An antibody Fv against a heme-binding protein

The Fv covers a largely helical surface of the heme-binding protein, where acidic side chains surround a patch of leucines and a lysine, with a strand and loops along the edge. The structures are predictions, and every binding outcome is computed from their interfaces rather than measured.

Target sequence: MMIISIRGGLMYKKDVLSLDQVRESMDSMLNKGLEEPNRPIAIAILDDNTNLLNYARMDGCRLNPQGVAIRKAYTAVMFGQNSSDFAQRLKNENRQVTDFGNPSLVAVKGGVVVMSSNGDILGGIGVSGLTAEEDEEIALLGLKALDI

Starting Fv: VH: DVQLQESGPSLVKPSQTLSLTCSVTGDSIKYRFNSWIRKFPGNRLEYMGYVVYSDTKHYNPSLKSRISITRDTSKNQYYLDLNSVTTEDTATYYCANGVTRYWGQGTLVTVSA VL: DIVLTQSPATLSVTPGNSVSLSCRASQSIGRFLHWYQQKSHESPRLLIKFSSKLMSGIPSRFSGSGSGTDFTLSINSVETEDFGMYFCQQIVYAVDTFGGGTKLEIK

The predicted pose of the binder on its target:
């Protein structure tokens, strides 16, 4: 007698970022950042539950970028959109980030959401230490290297 | 199965705008890098640029003021516009998805009078 | 700008022999280099990502190595289906660049 497991009714499966993907992403962004060692950055990669998967900072990175990198990634995961899109949304709605009552949010470019092809949130990348535009460009390199 | 298909004119006159469409089936373009690459006579490949997510775009600096990549996620299509073409823009044009894992078949575009 | 220089431009080989194709970057790109194969009348196919990671469905006779500026694609015991163009691509910058290609042809 064969017993058929009822997986679909009790548990669900989801894709998650692998350590290999996260390492490639971090290395790609660090490779770019280290081209200019006198302009240090911090980089954070979070999973879909906003848990830290990887973090790096270049030598000499100031305290503010170190924390802001995490907050940019966090914001991207929490809203399922890049932090630049979140910032534009707040501007369009004439709202402030403080309206959300969550001090971990930041409305500045440099946070990039990681989405599956199905539209599921897999995580987020945050970069801080350069201009907002440069931070986002580096985060997009990290997204490319995740190879989703 | 992900499939990409380029469509558009095969002949364009100098100074005109080259416009191509990439139609994608089997995957949504919404959360992917939507890229254009071209191959010149003599087998040289050039990455032209991409659009991703909420229309974030990056273009090859050599094409900067001439290129526009746009998309319509409701049709699952994205587009290339290349202005002011010359005979040097004669190439096979490919669309690609993701980390260039999936490529279209390519379409030859000839620029000549 | 990153320039990728592939050599040789053409490589003639008898099926069954092994070959190595070179790609050299003008500055360090870590391991962030992909290898593509393009046969006549086909679109490019991704063979190897991140210098050494073989794509699913690609025969194990293909391998890649290198980091920094010097990269190698190796084909152990070349088969007739392997003839065609091979390109390297750097993926470190927002806009990628390709090498000039190596044509692998029958000797």

Numbering is sequential along each chain. Binder residues are marked HC (heavy chain) or LC (light chain), and unmarked residues belong to the target. Each step is compared with the parent sequence, the best design up to that point.

The first step makes two substitutions in CDR-H2, HC Tyr50Ile and HC Tyr53His. HC Tyr50 only grazes Leu140 and Lys144, while HC Tyr53 lies against Val113 and Leu143 and hydrogen bonds to the backbone of Val113 and Met115. The pair yields a much looser predicted binder and is dropped. No reliable pose emerges, so the cause stays open.

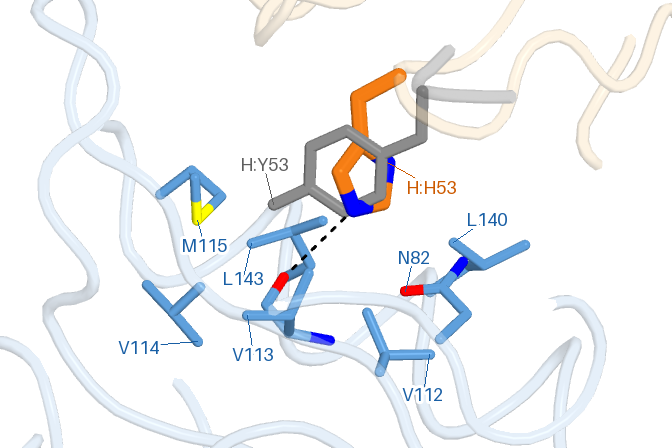
HC Tyr53His near Val113, Met115 and Leu143, with the old side chain gray, the new one orange and target residues blue. The close-ups each come from a single predicted structure, whose polar contacts are dashed; the text counts only contacts that most of the models share.

Next come HC Val99Arg in CDR-H3, where the valine brushes Lys144 and Asp147, and LC Tyr93Trp in CDR-L3, where the tyrosine rests on Lys32 and hydrogen bonds to Glu35. Predicted binding goes down sharply, and the parent stays. Both replacements are larger, so crowding is possible, but there is no trustworthy pose to check.

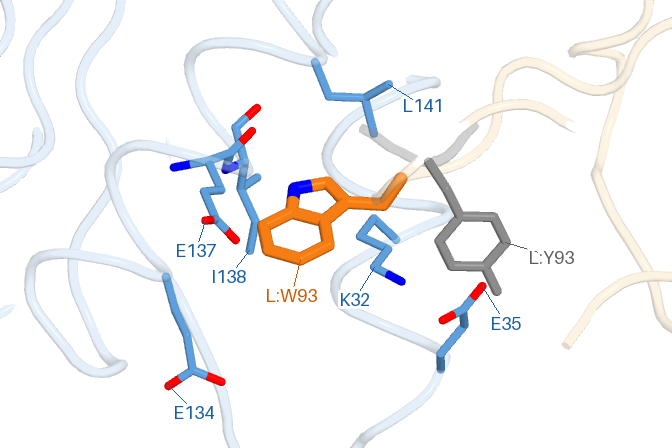
LC Tyr93Trp near Lys32, Glu35 and Leu141.

HC Arg32Trp replaces a CDR-H1 hydrogen bond donor to the Ile148 backbone, and HC Thr56Ser trims a CDR-H2 residue that skims Asn82, Glu136 and Leu140. Together they make the modelled interaction far weaker and are discarded. The complex is again uncertain; losing the arginine's bond may contribute.

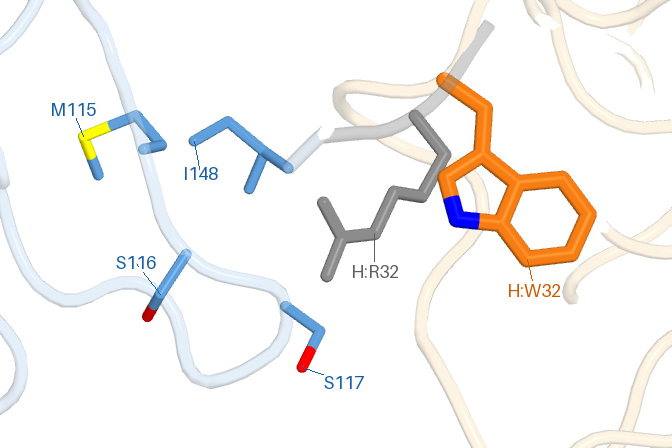
HC Arg32Trp near Met115, Ser117 and Ile148.

The following step pairs HC Arg101Ser, at a CDR-H3 position without steady contact, with LC Ala94Asn, whose alanine bonds to Lys144 through its backbone. This is likely neutral for binding, so the parent stands. The serine makes no lasting contact either, and the asparagine trades the backbone bond for packing on Glu137. Nearby, gains at Asp147 may offset losses at Glu24 and Asp27.

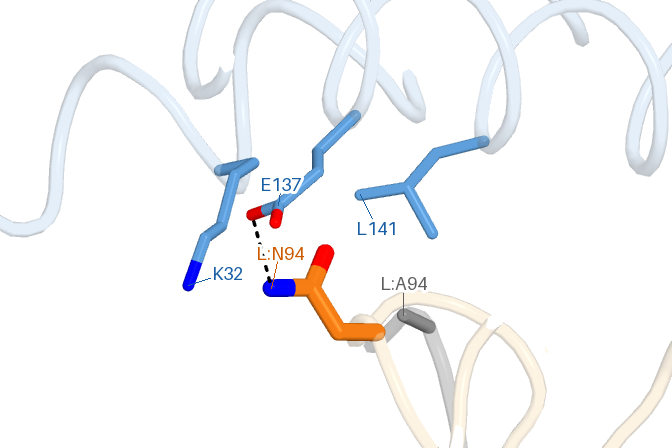
LC Ala94Asn near Lys32, Glu137 and Leu141.

HC Val99Asn and LC Ala94Tyr revisit the valine and alanine beside Lys144. Predicted affinity climbs, and this becomes the parent sequence. HC Asn99 settles against Lys144, while LC Tyr94 spans Lys32, Glu137 and Leu141. The ring plausibly covers surface that alanine and asparagine cannot reach, though either substitution could be responsible.

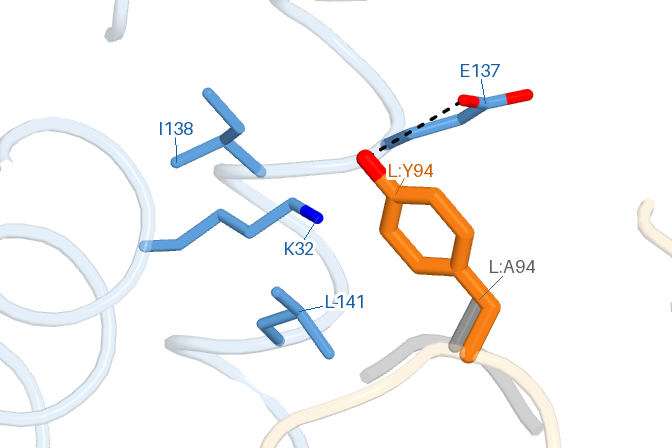
LC Ala94Tyr among Lys32, Glu137, Ile138 and Leu141.

HC Phe33Arg, LC Arg31Tyr and LC Asp96Arg arrive together. The CDR-H1 phenylalanine sits on Leu143 and Lys144, the CDR-L1 arginine pairs with Glu24 and Asp27, and the CDR-L3 aspartate pairs with Lys144. In the model the binder appears to bind far less tightly, and none is kept. No credible pose results, but removing those salt bridges and putting positive charges beside Lys144 is a reasonable explanation.

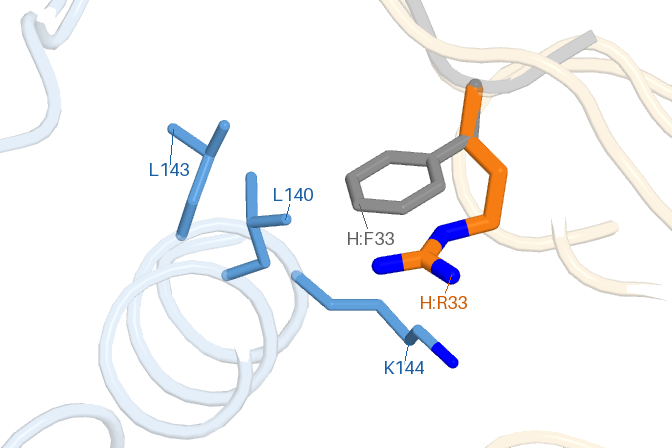
HC Phe33Arg near Leu140, Leu143 and Lys144, with the variant laid onto the earlier design's pose.

HC Tyr53Ala removes a ring now touching Asn82 and Leu143 and bonding to the Val113 backbone. With it come LC Arg31Lys, opposite Glu24 and Asp27, and LC Phe50Leu in CDR-L2, opposite Glu24 and Ala145. The combination yields a looser predicted binder and is set aside. The alanine scarcely reaches Asn82, the lysine keeps only Asp27, and the leucine only Glu24. Each smaller side chain seems to leave something unsatisfied.

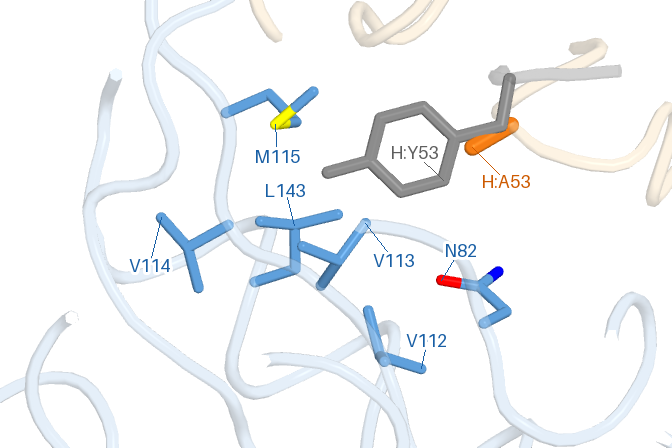
HC Tyr53Ala near Asn82, Val113 and Leu143.

HC Thr56Phe enlarges a residue resting on Leu140, and LC Lys53Arg alters the CDR-L2 partner of Asp20 and Glu24. Computed binding goes down, leaving the parent unchanged. The phenylalanine touches Glu137 as well as Leu140, and the arginine bridges only to Glu24. The missing Asp20 pair, or a nonpolar ring against a carboxylate, could account for this.

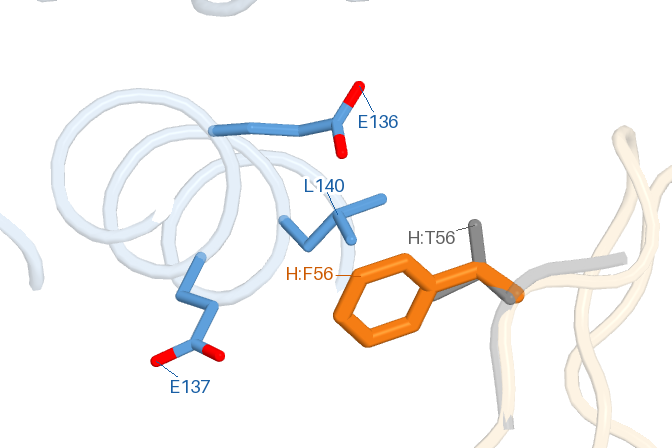
HC Thr56Phe near Glu136, Glu137 and Leu140.

LC Lys53Arg is tried again opposite Asp20 and Glu24, now with HC Tyr53Gln, at the tyrosine contacting Asn82, Val113 and Leu143, and LC Val92Ile, at a CDR-L3 valine grazing Asn31, Lys32 and Leu141. The predicted interaction becomes far stronger, and all three enter the parent sequence. The glutamine keeps the Val113 backbone bond and also bonds to Asn82, the arginine engages both acids, and the isoleucine remains peripheral. HC Arg32 shifts its bond to the Met115 backbone. A flexible amide may suit the strand edge better than a ring or a methyl group, but no variant isolates it.

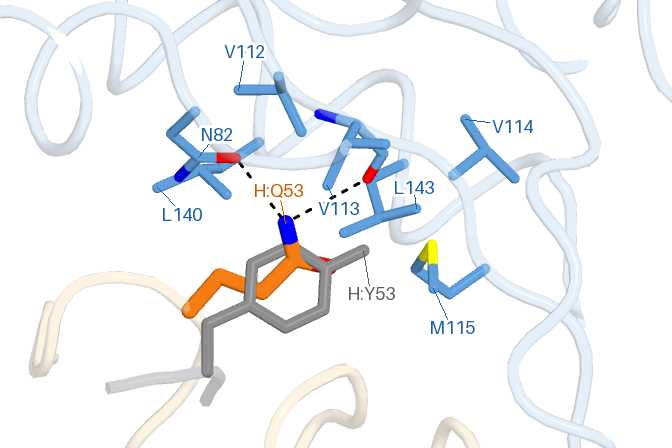
HC Tyr53Gln near Asn82, Val113 and Met115.

Then come HC Ser54Asn, HC Thr56His and LC Tyr93Gly. The CDR-H2 serine hydrogen bonds to Asn82, Ser84 and Asp85, the threonine lies on Leu140, and the tyrosine contacts Lys32, Glu35 and, by its backbone, Lys144. The set is likely beneficial for binding and is carried forward. The asparagine retains the Ser84 and Asp85 bonds, and the glycine holds only the backbone bond. The histidine keeps Leu140 while hydrogen bonding to Glu136 and Glu137, which phenylalanine's side chain cannot do, so it may supply much of the gain.

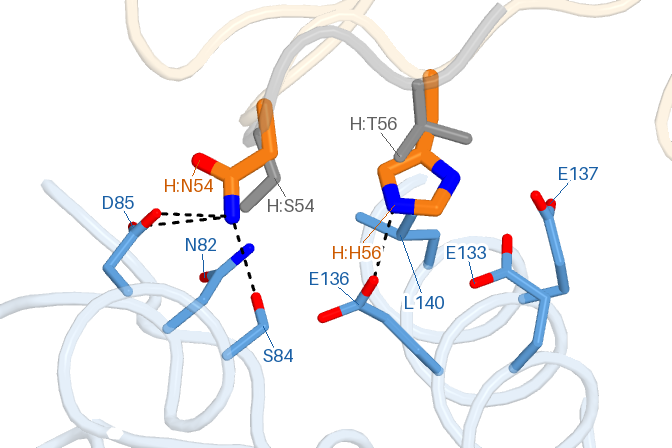
HC Ser54Asn and HC Thr56His near Ser84, Asp85, Glu136, Glu137 and Leu140.

HC Phe33Glu and LC Tyr94Met replace aromatic rings, the first on Leu143 and Lys144, the second across Lys32, Glu137 and Leu141. Predicted affinity slips a long way, and both rings stay in the parent. The glutamate forms a salt bridge with Lys144, but the methionine reaches only Glu137. A new charge pair apparently cannot repay so much lost packing.

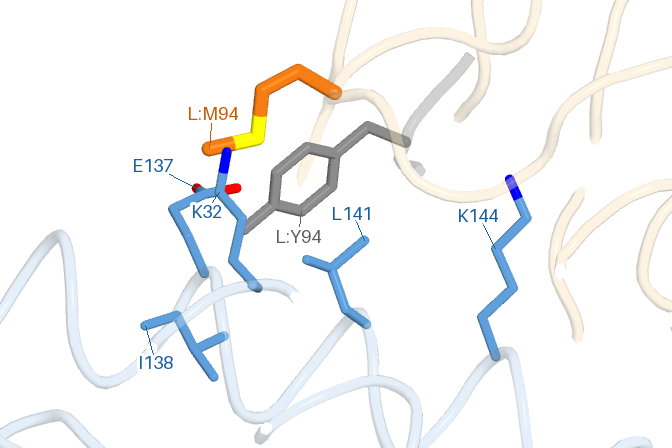
LC Tyr94Met near Lys32, Glu137, Leu141 and Lys144.

HC Asn54Lys changes the partner of Asn82, Ser84 and Asp85. It is joined by LC Arg31Lys, at the Glu24 salt bridge, and LC Phe32Ser, at a ring covering Asp27 and Ser28. The modelled binder appears to bind less tightly and is not retained. HC Lys54 pairs with Asp85 alone, while LC Lys31 and LC Ser32 merely hydrogen bond to Glu24. Thinner contact at both sites is the likely cost.

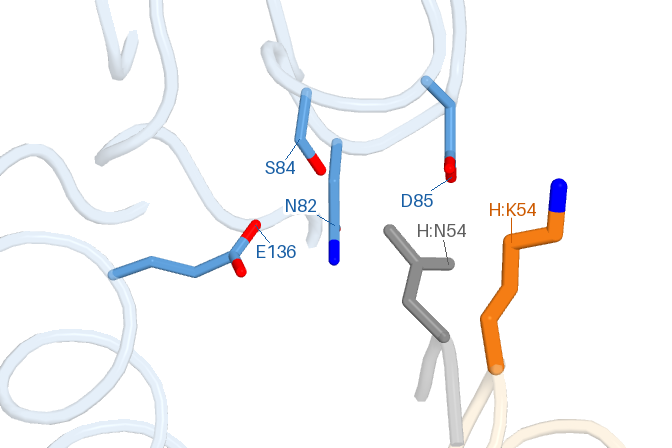
HC Asn54Lys near Asn82, Ser84 and Asp85.

HC Asn54Thr alters that same loop contact, alongside LC Arg31Lys opposite Glu24 and LC Ile92Val, where the isoleucine now leans on Asn31. These yield a looser predicted binder, so the parent remains. The lysine switches to Asp27 and the valine hardly touches Asn31. The threonine leaves the loop for Glu136 and Leu140, which HC His56 loses, suggesting that the neighbours compete.

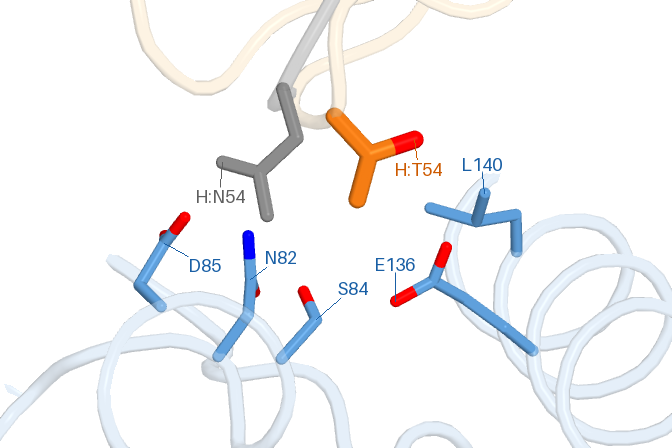
HC Asn54Thr near Asn82, Asp85, Glu136 and Leu140.

HC His56Arg replaces the histidine on Glu136, Glu137 and Leu140, while LC Arg53Lys, facing Asp20 and Glu24, and LC Tyr94Ala, facing Lys32, Glu137 and Leu141, restore starting residues. Predicted binding goes down steeply, and the variant is dropped. HC Arg56 bridges to Glu133, Glu136 and Glu137 but approaches the like charge of Lys109. LC Lys53 keeps its salt bridges with less packing, and LC Ala94 loses steady contact. Removing the tyrosine is a plausible cause, though repulsion may contribute.

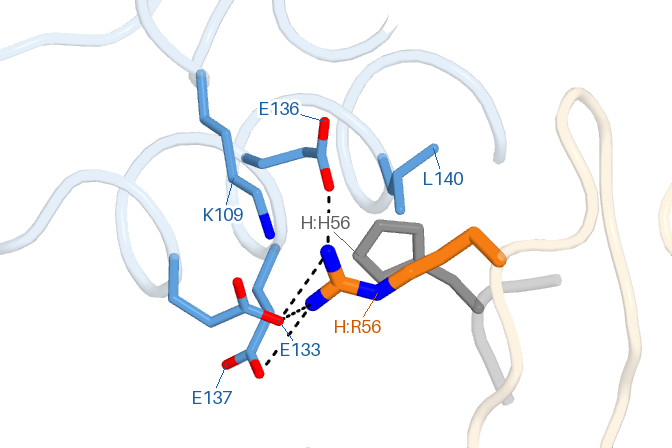
HC His56Arg near Lys109, Glu133, Glu136, Glu137 and Leu140.

The best design overall carries HC Tyr53Gln, Ser54Asn, Thr56His and Val99Asn, with LC Lys53Arg, Val92Ile, Tyr93Gly and Ala94Tyr. It is predicted to bind far better than the start, with a confidently modelled interface.

Final Fv: VH: DVQLQESGPSLVKPSQTLSLTCSVTGDSIKYRFNSWIRKFPGNRLEYMGYVVQNDHKHYNPSLKSRISITRDTSKNQYYLDLNSVTTEDTATYYCANGNTRYWGQGTLVTVSA VL: DIVLTQSPATLSVTPGNSVSLSCRASQSIGRFLHWYQQKSHESPRLLIKFSSRLMSGIPSRFSGSGSGTDFTLSINSVETEDFGMYFCQQIIGYVDTFGGGTKLEIK

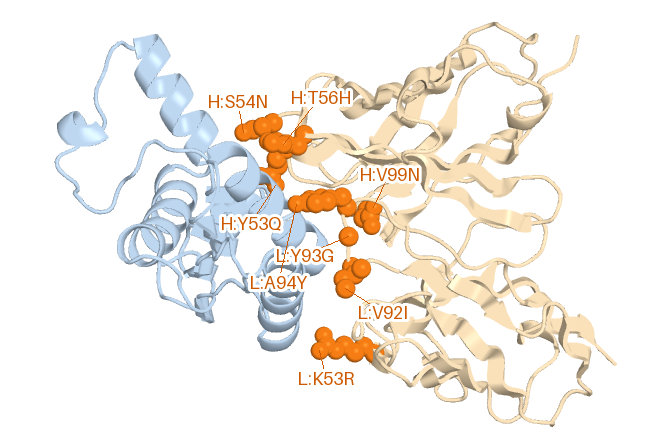
The whole final complex, with the target pale blue, the binder pale orange and side chains that differ from the start as orange spheres.

Bearing in mind that every step combines substitutions, the predictions favor aromatic cover in the middle of this site: HC Phe33 on Leu143 and Lys144, and LC Tyr94 across Lys32, Glu137 and Leu141. Around it they favor neutral hydrogen bonding side chains, with HC Gln53 at Asn82 and Val113, HC Asn54 at Ser84 and Asp85, and HC His56 at Glu136 and Glu137. The acidic helix bearing Asp20 and Glu24 suits arginine at LC 31 and, in the final context, LC 53, with LC Phe32 and LC Phe50 packed alongside. LC Asp96 complements Lys144, and LC Lys49 complements Asp147. The predictions argue against positive charge beside Lys144, against shrinking those aromatic contacts, and against giving up packing or hydrogen bonds simply to add a salt bridge.